The starting design is an 81-residue minibinder that rests its first two helices, and the loop between them, against a putative PIN-family toxin from an Actinomycetota toxin-antitoxin system.

Target sequence: MISAVLDTNTTVSGVGWGGTPGALLDATLAGHCEIVTSPALLDELRRVLSYPKLQAVIGDADELIELLALAAVVVAPTETVELARDPDDDRLIEAALGANADVIVTGDQDLLSLGHIDEIQVLTPREFLEALRPDS

Starting binder: SEELVEKYEDKFEEMMEVTKELIEENGGNPEGFDVEEFLEAGAYFIELIMKAEGATEEDLEIIREKMEEMKEYVEELKAAQ

Binder helix 1 lies along target W17, K53 and V57, and the loop reaches target N9, V48 and Y51. Helix 2 covers target S13, A27 and L129, while helix 3 helps enclose target W17. All structures and outcomes here come from computational prediction, not from measurement.

What happens when E21K in helix 1 is combined with Y44H in helix 2? The modelled interaction gets weaker. Binder E21 forms a salt bridge with target K53, while Y44 hydrogen-bonds to target R126 and touches L129. The variant has no reliable placement, so charge repulsion at position 21 and loss of the tyrosine's contacts are both only possible causes.

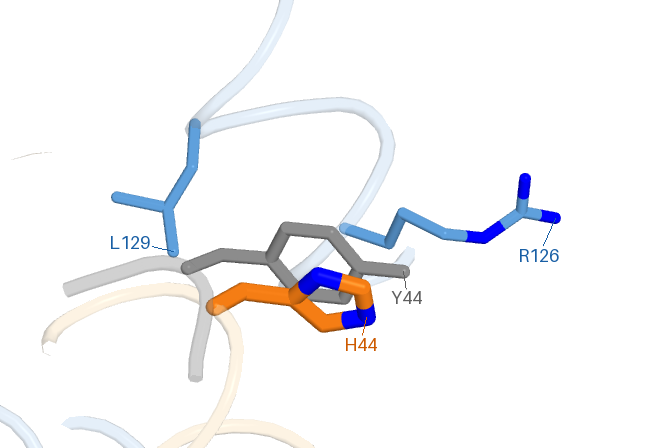
Y44H beside target R126 and L129, with the old side chain gray, the new one orange and target residues blue. These views use one predicted model apiece and draw its polar contacts as dashes; the discussion ignores those that don't recur across predictions.

How do E37H and F38I, neighbors in helix 2, fare together? Their predicted effect is negative. In the parent sequence, E37 hydrogen-bonds to target N9, and the F38 ring nestles against target V12, S13 and W17. Isoleucine may fill that space poorly, but the new arrangement is uncertain and neither change is isolated.

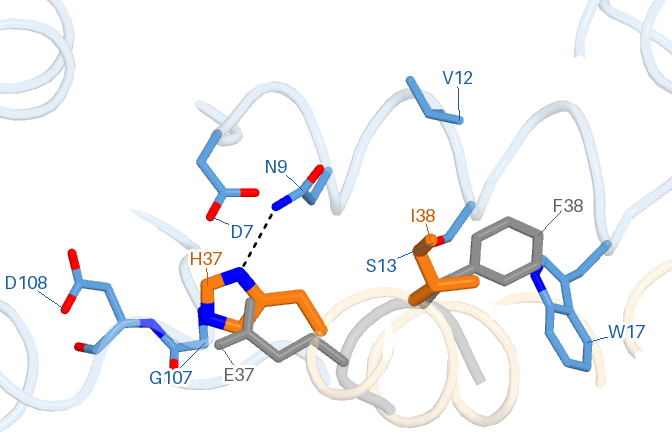
E37H and F38I among target D7, N9, V12, S13 and W17.

What about K11Q in helix 1 with F33W in the loop? The pair is predicted to be harmless, but brings no gain and is not kept. Glutamine preserves the hydrogen bond to the backbone of target G16 while losing W17. Tryptophan still covers target V12 and V48, trading N9 and L54 for Y51.

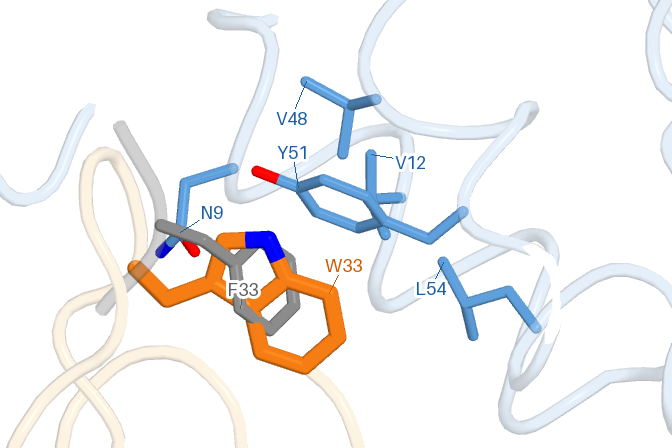
F33W with target N9, V12, V48, Y51 and L54.

Does K11H alone make a difference? The modelled interaction stays about the same, and lysine remains. Histidine also bonds to the backbone of target G16, and it touches W17 and G19. This position seems to accept varied hydrogen-bond donors.

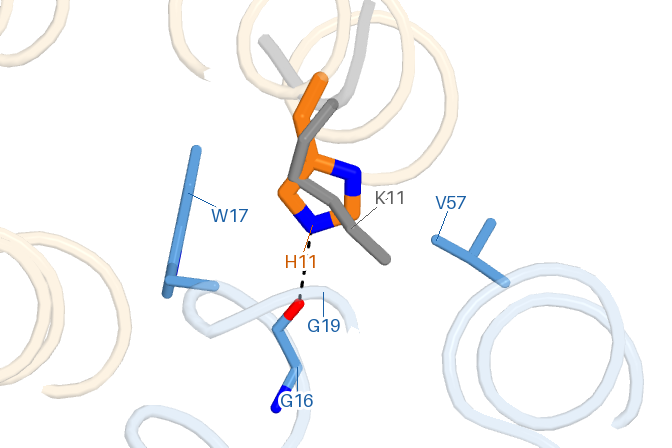
K11H near target G16, W17, G19 and V57.

How does the loop respond to P30S? The predicted effect is neutral, so proline stays. Its ring leans on target Y51, whereas serine finds no lasting partner, which suggests that this particular contact is dispensable.

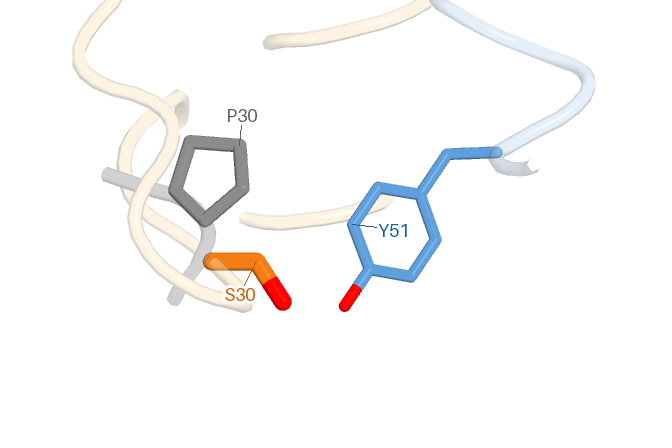
P30S next to target Y51.

What follows from pairing G32N in the loop with F45L in helix 2? By the model, this variant is less likely to bind. Binder G32 only grazes target V48, but F45 sits among target T10, S13, G14 and L24. Leucine might underfill that site, or asparagine might strain the loop; with no trustworthy structure for the pair, the cause stays open.

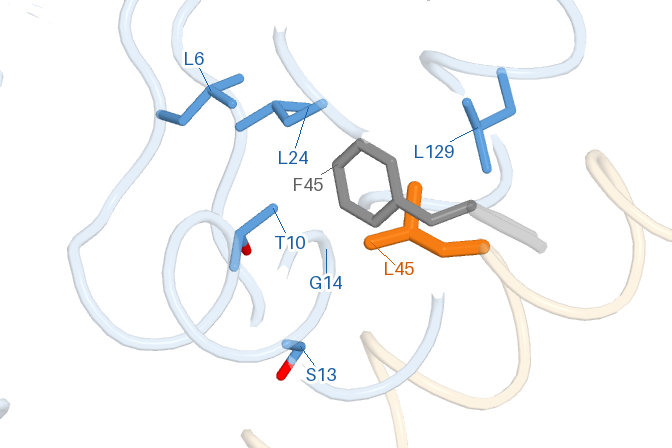
F45L among target T10, S13, G14 and L24.

What does the loop change F33L do by itself? It is predicted to destabilize the complex. Phenylalanine spans target N9, V12, V48 and L54, and the leucine variant cannot be placed with confidence. In this parent sequence, the smaller side chain may cover too little of that mostly nonpolar patch.

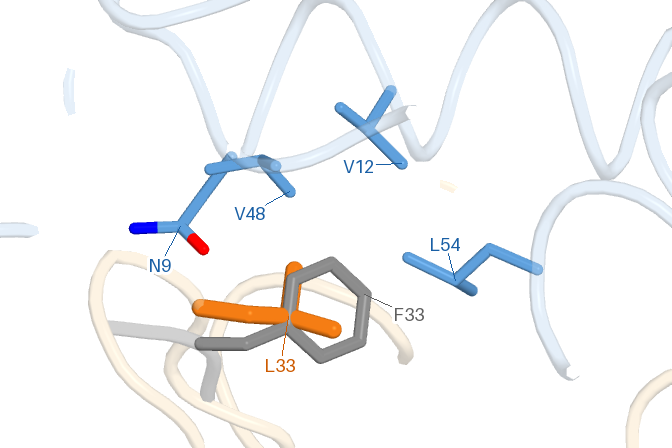
F33L facing target N9, V12, V48 and L54.

What comes of L48F in helix 2? The modelled interaction gets stronger, and the change enters the parent sequence. Leucine touches only target L129, while phenylalanine also reaches A27, H32 and L132. The larger ring probably helps by bridging these separate stretches of the target chain.

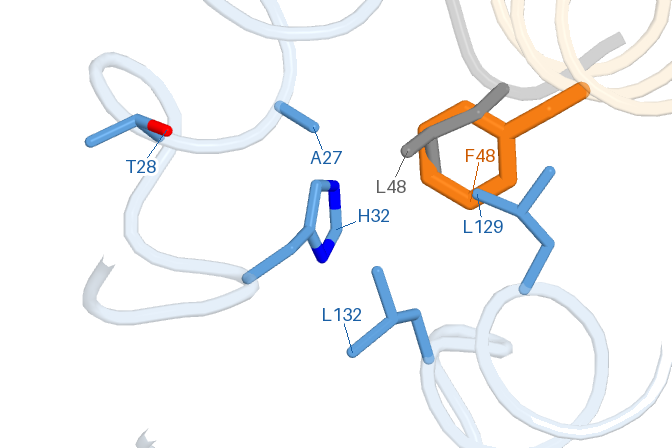
L48F with target A27, H32, L129 and L132.

With that ring in place, how does E37M in helix 2 fare? Its predicted effect is neutral, and it is set aside. Methionine removes a negative charge near target D7 and rests against N9 and G107, but gives up the hydrogen bond to N9. The relief and the loss may cancel.

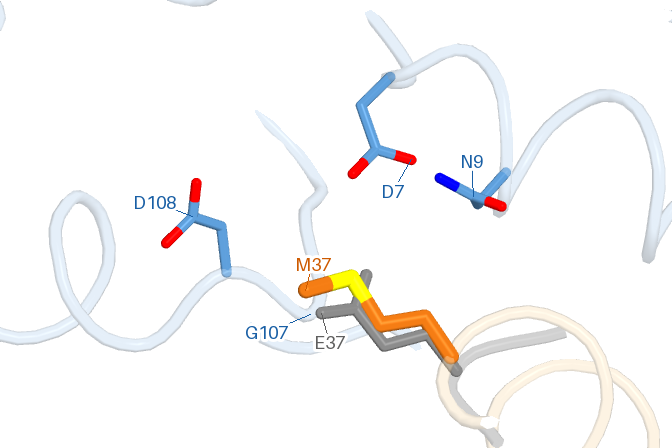
E37M near target D7, N9, G107 and D108.

What if F45H puts a different ring on helix 2? The change is predicted to be harmful. In the current parent sequence, F45 contacts target T10, S13, G14, A23, L24 and L129. No dependable arrangement emerges for histidine, which is plausibly too small and polar for this pocket.

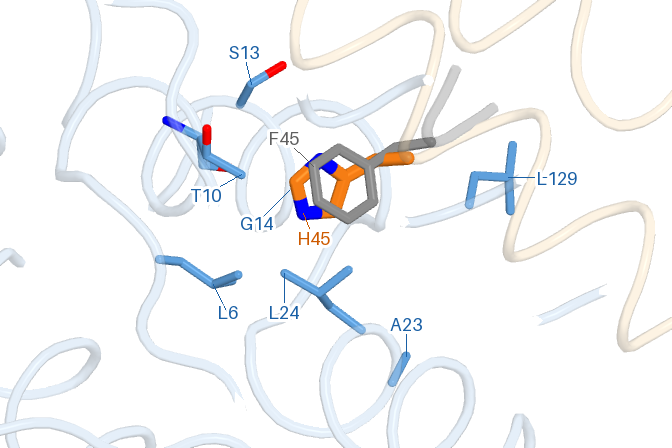
F45H among target T10, S13, G14, A23, L24 and L129.

How does F33V affect the loop? The modelled interaction weakens. Phenylalanine now lies against target V12, V48 and L54, and short, branched valine may be unable to span them. This remains an inference, because the variant's position on the target is unresolved.

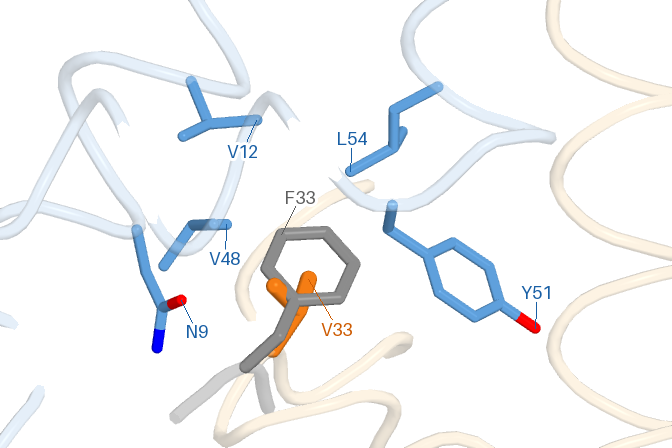
F33V beside target V12, V48 and L54.

Does F48M in helix 2 matter? It is predicted to be harmless, though phenylalanine is retained. Methionine keeps contact with target A27 and L129 but not H32 or L132. Since the original leucine lacks the contact with target A27, reach may count for more here than aromaticity.

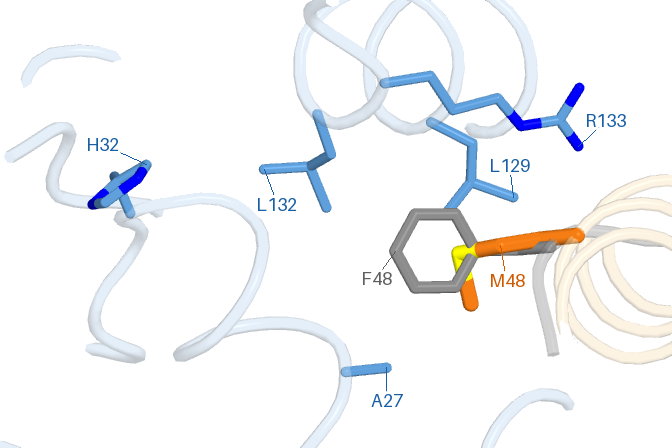
F48M with target A27, H32, L129 and L132.

What does F33W do in the loop without a second change? The variant is about as likely to bind, by the model, and is not adopted. Tryptophan holds on to target V12, V48 and L54 and adds N9. The patch apparently has room for more bulk without rewarding it.

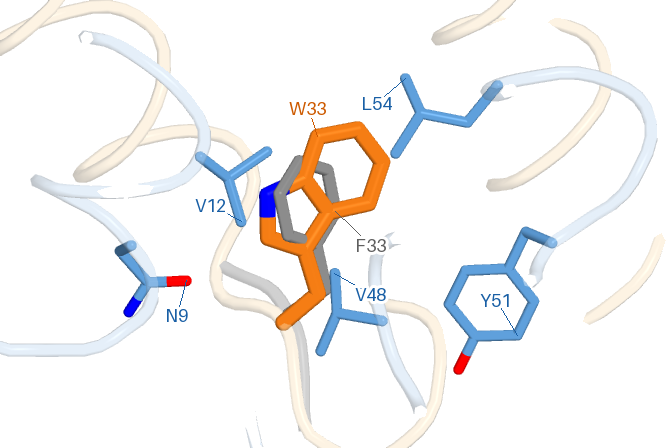
F33W against target N9, V12, V48 and L54.

What is the result of F12A in helix 1? It is predicted to stabilize the complex and joins L48F in the parent sequence. Phenylalanine presses against target W17, whereas alanine hardly reaches it, so the contacts do not explain the gain. One possibility is less crowding, since other binder side chains already surround that tryptophan.

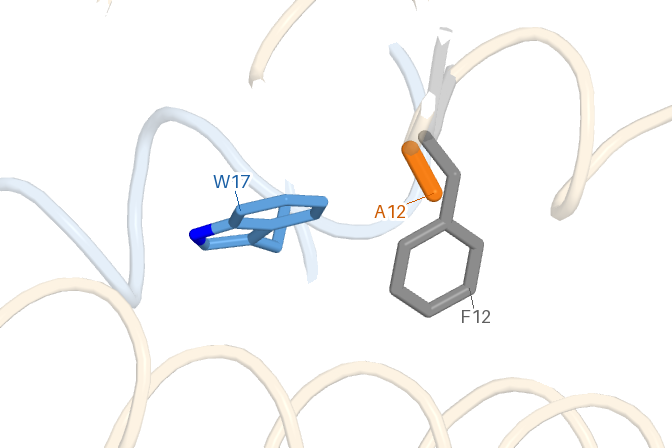
F12A next to target W17.

How does F45H behave in this new parent sequence? The predicted effect is strongly negative. Histidine keeps target G14 and L129 but loses T10, S13, A23 and L24. Nearby, binder F48 slips off target A27 and L129, suggesting that a poor fit at position 45 also unsettles the next turn of helix 2.

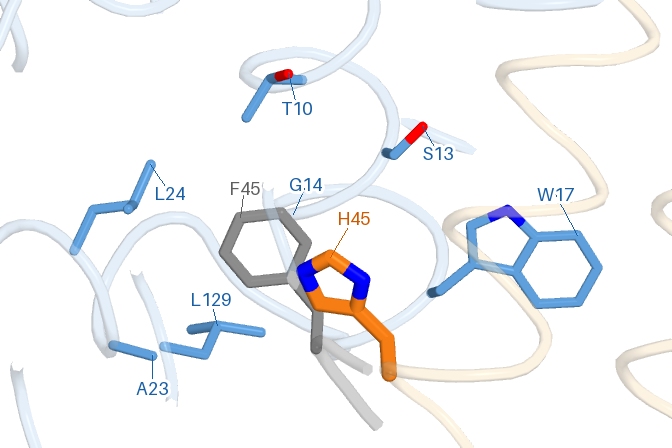
F45H with target T10, S13, G14, A23, L24 and L129.

What happens when F33L in the loop accompanies Y44D in helix 2? The pair is predicted to be helpful, and both changes are carried forward. Where tyrosine merely leans on target R126, aspartate adds a salt bridge and a hydrogen bond to its backbone; binder E47 now pairs with that arginine too. Leucine keeps target V12 and V48 and swaps L54 for N9. Charge pairing is a plausible source of the gain, given the earlier setback with F33L, but Y44D is not tested alone.

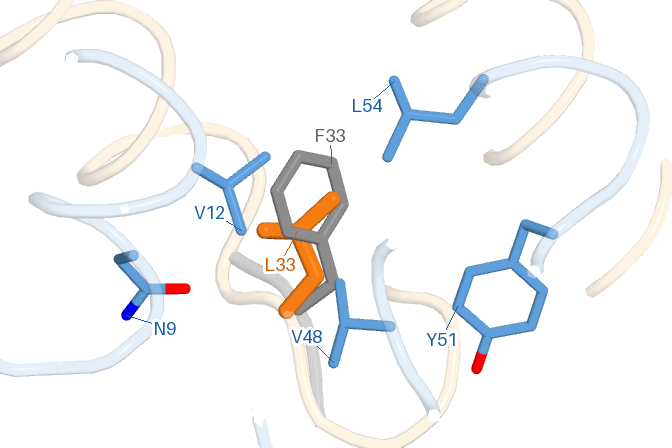
F33L among target N9, V12, V48, Y51 and L54.

What about another acidic side chain on helix 2, through F45E? The modelled interaction gets much weaker. Glutamate shifts toward target W17 and G18 and hydrogen-bonds to the backbone of A23, abandoning T10, S13, L24 and L129. That bond probably cannot repay the lost packing and the cost of placing a charge in a largely nonpolar site.

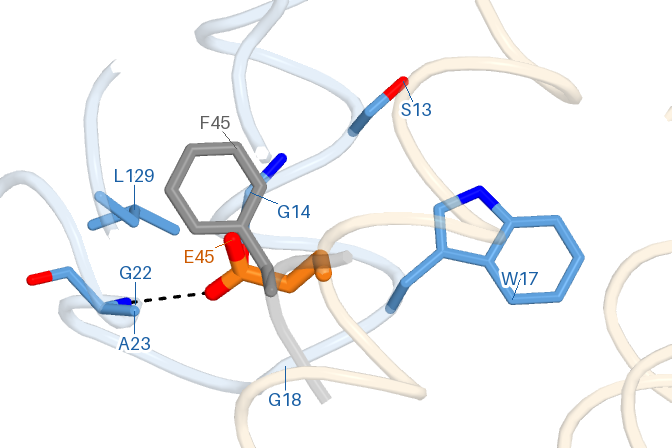
F45E near target G14, W17, G18, A23 and L129.

How does D34N in the loop combine with F45H in helix 2? By the model, the variant is far less likely to bind. Binder position 34 keeps its backbone hydrogen bond to target N9, while histidine touches target T10, G14 and L129 but misses S13, A23 and L24. F45H is the likelier cause, as it is also predicted to be harmful alone.

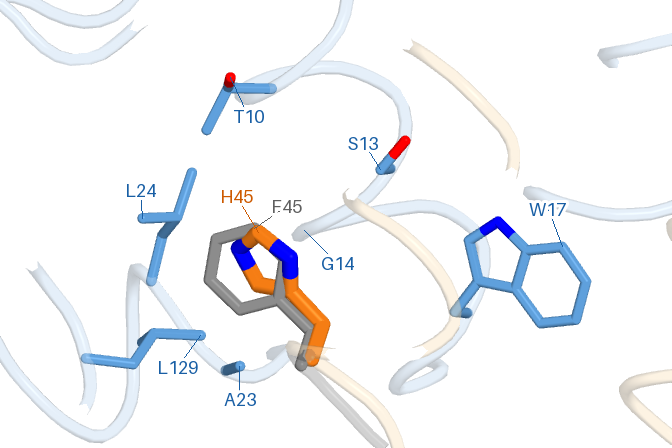
F45H beside target T10, S13, G14, A23, L24 and L129.

What does P30L do in the loop? It is predicted to destabilize the complex greatly. Leucine touches target Y51 as proline does, but the backbone of binder E31 loses its hydrogen bond to that tyrosine, and binder L22 and E25 lose their packing against target K53. New links form, from binder E25 to target Y51 and from binder E31 to target R47. Because serine is tolerated here, leucine's bulk may be rearranging the loop unfavorably.

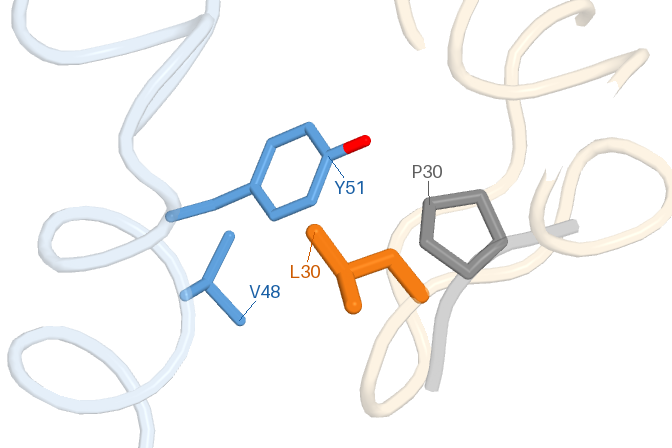
P30L with target V48 and Y51.

The best design overall carries F12A, F33L, Y44D and L48F. Its modelled interaction is far stronger than that of the starting design, and its interface is predicted with confidence.

Final binder: SEELVEKYEDKAEEMMEVTKELIEENGGNPEGLDVEEFLEAGADFIEFIMKAEGATEEDLEIIREKMEEMKEYVEELKAAQ

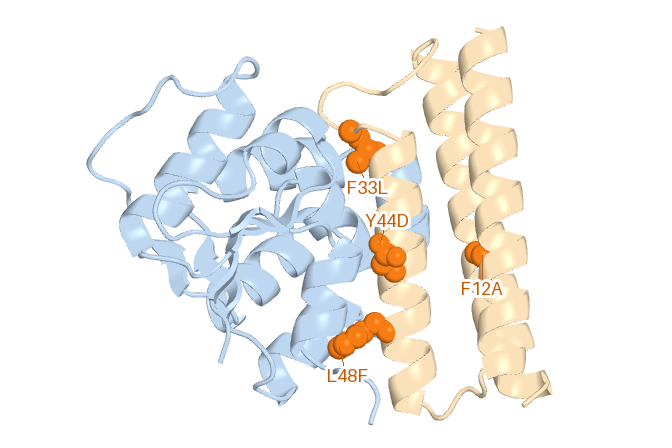
The whole final complex, with the target pale blue, the binder pale orange and side chains that differ from the start as orange spheres.

The predictions favor a binder with a nonpolar center on helix 2. Position 45 does best with phenylalanine, set against target G14, A23, L24 and their neighbors, and position 48 with a far-reaching hydrophobic side chain, phenylalanine or methionine, spanning target A27 and L129. Binder M15, F38, L39, I46 and M67 surround target W17, while position 12 does better with alanine than phenylalanine. In the loop, position 33 needs a sizeable hydrophobic group over target V12 and V48: phenylalanine and tryptophan both serve, and leucine succeeds only alongside the other retained changes.

Around that center, the favored design places acidic residues opposite the target's basic ones, with binder E21 and E25 at target K53 and binder D44 and E47 at target R126. It also keeps a hydrogen-bond donor at position 11 for target G16. The predictions argue against histidine or glutamate at binder position 45, valine at 33 and leucine at 30.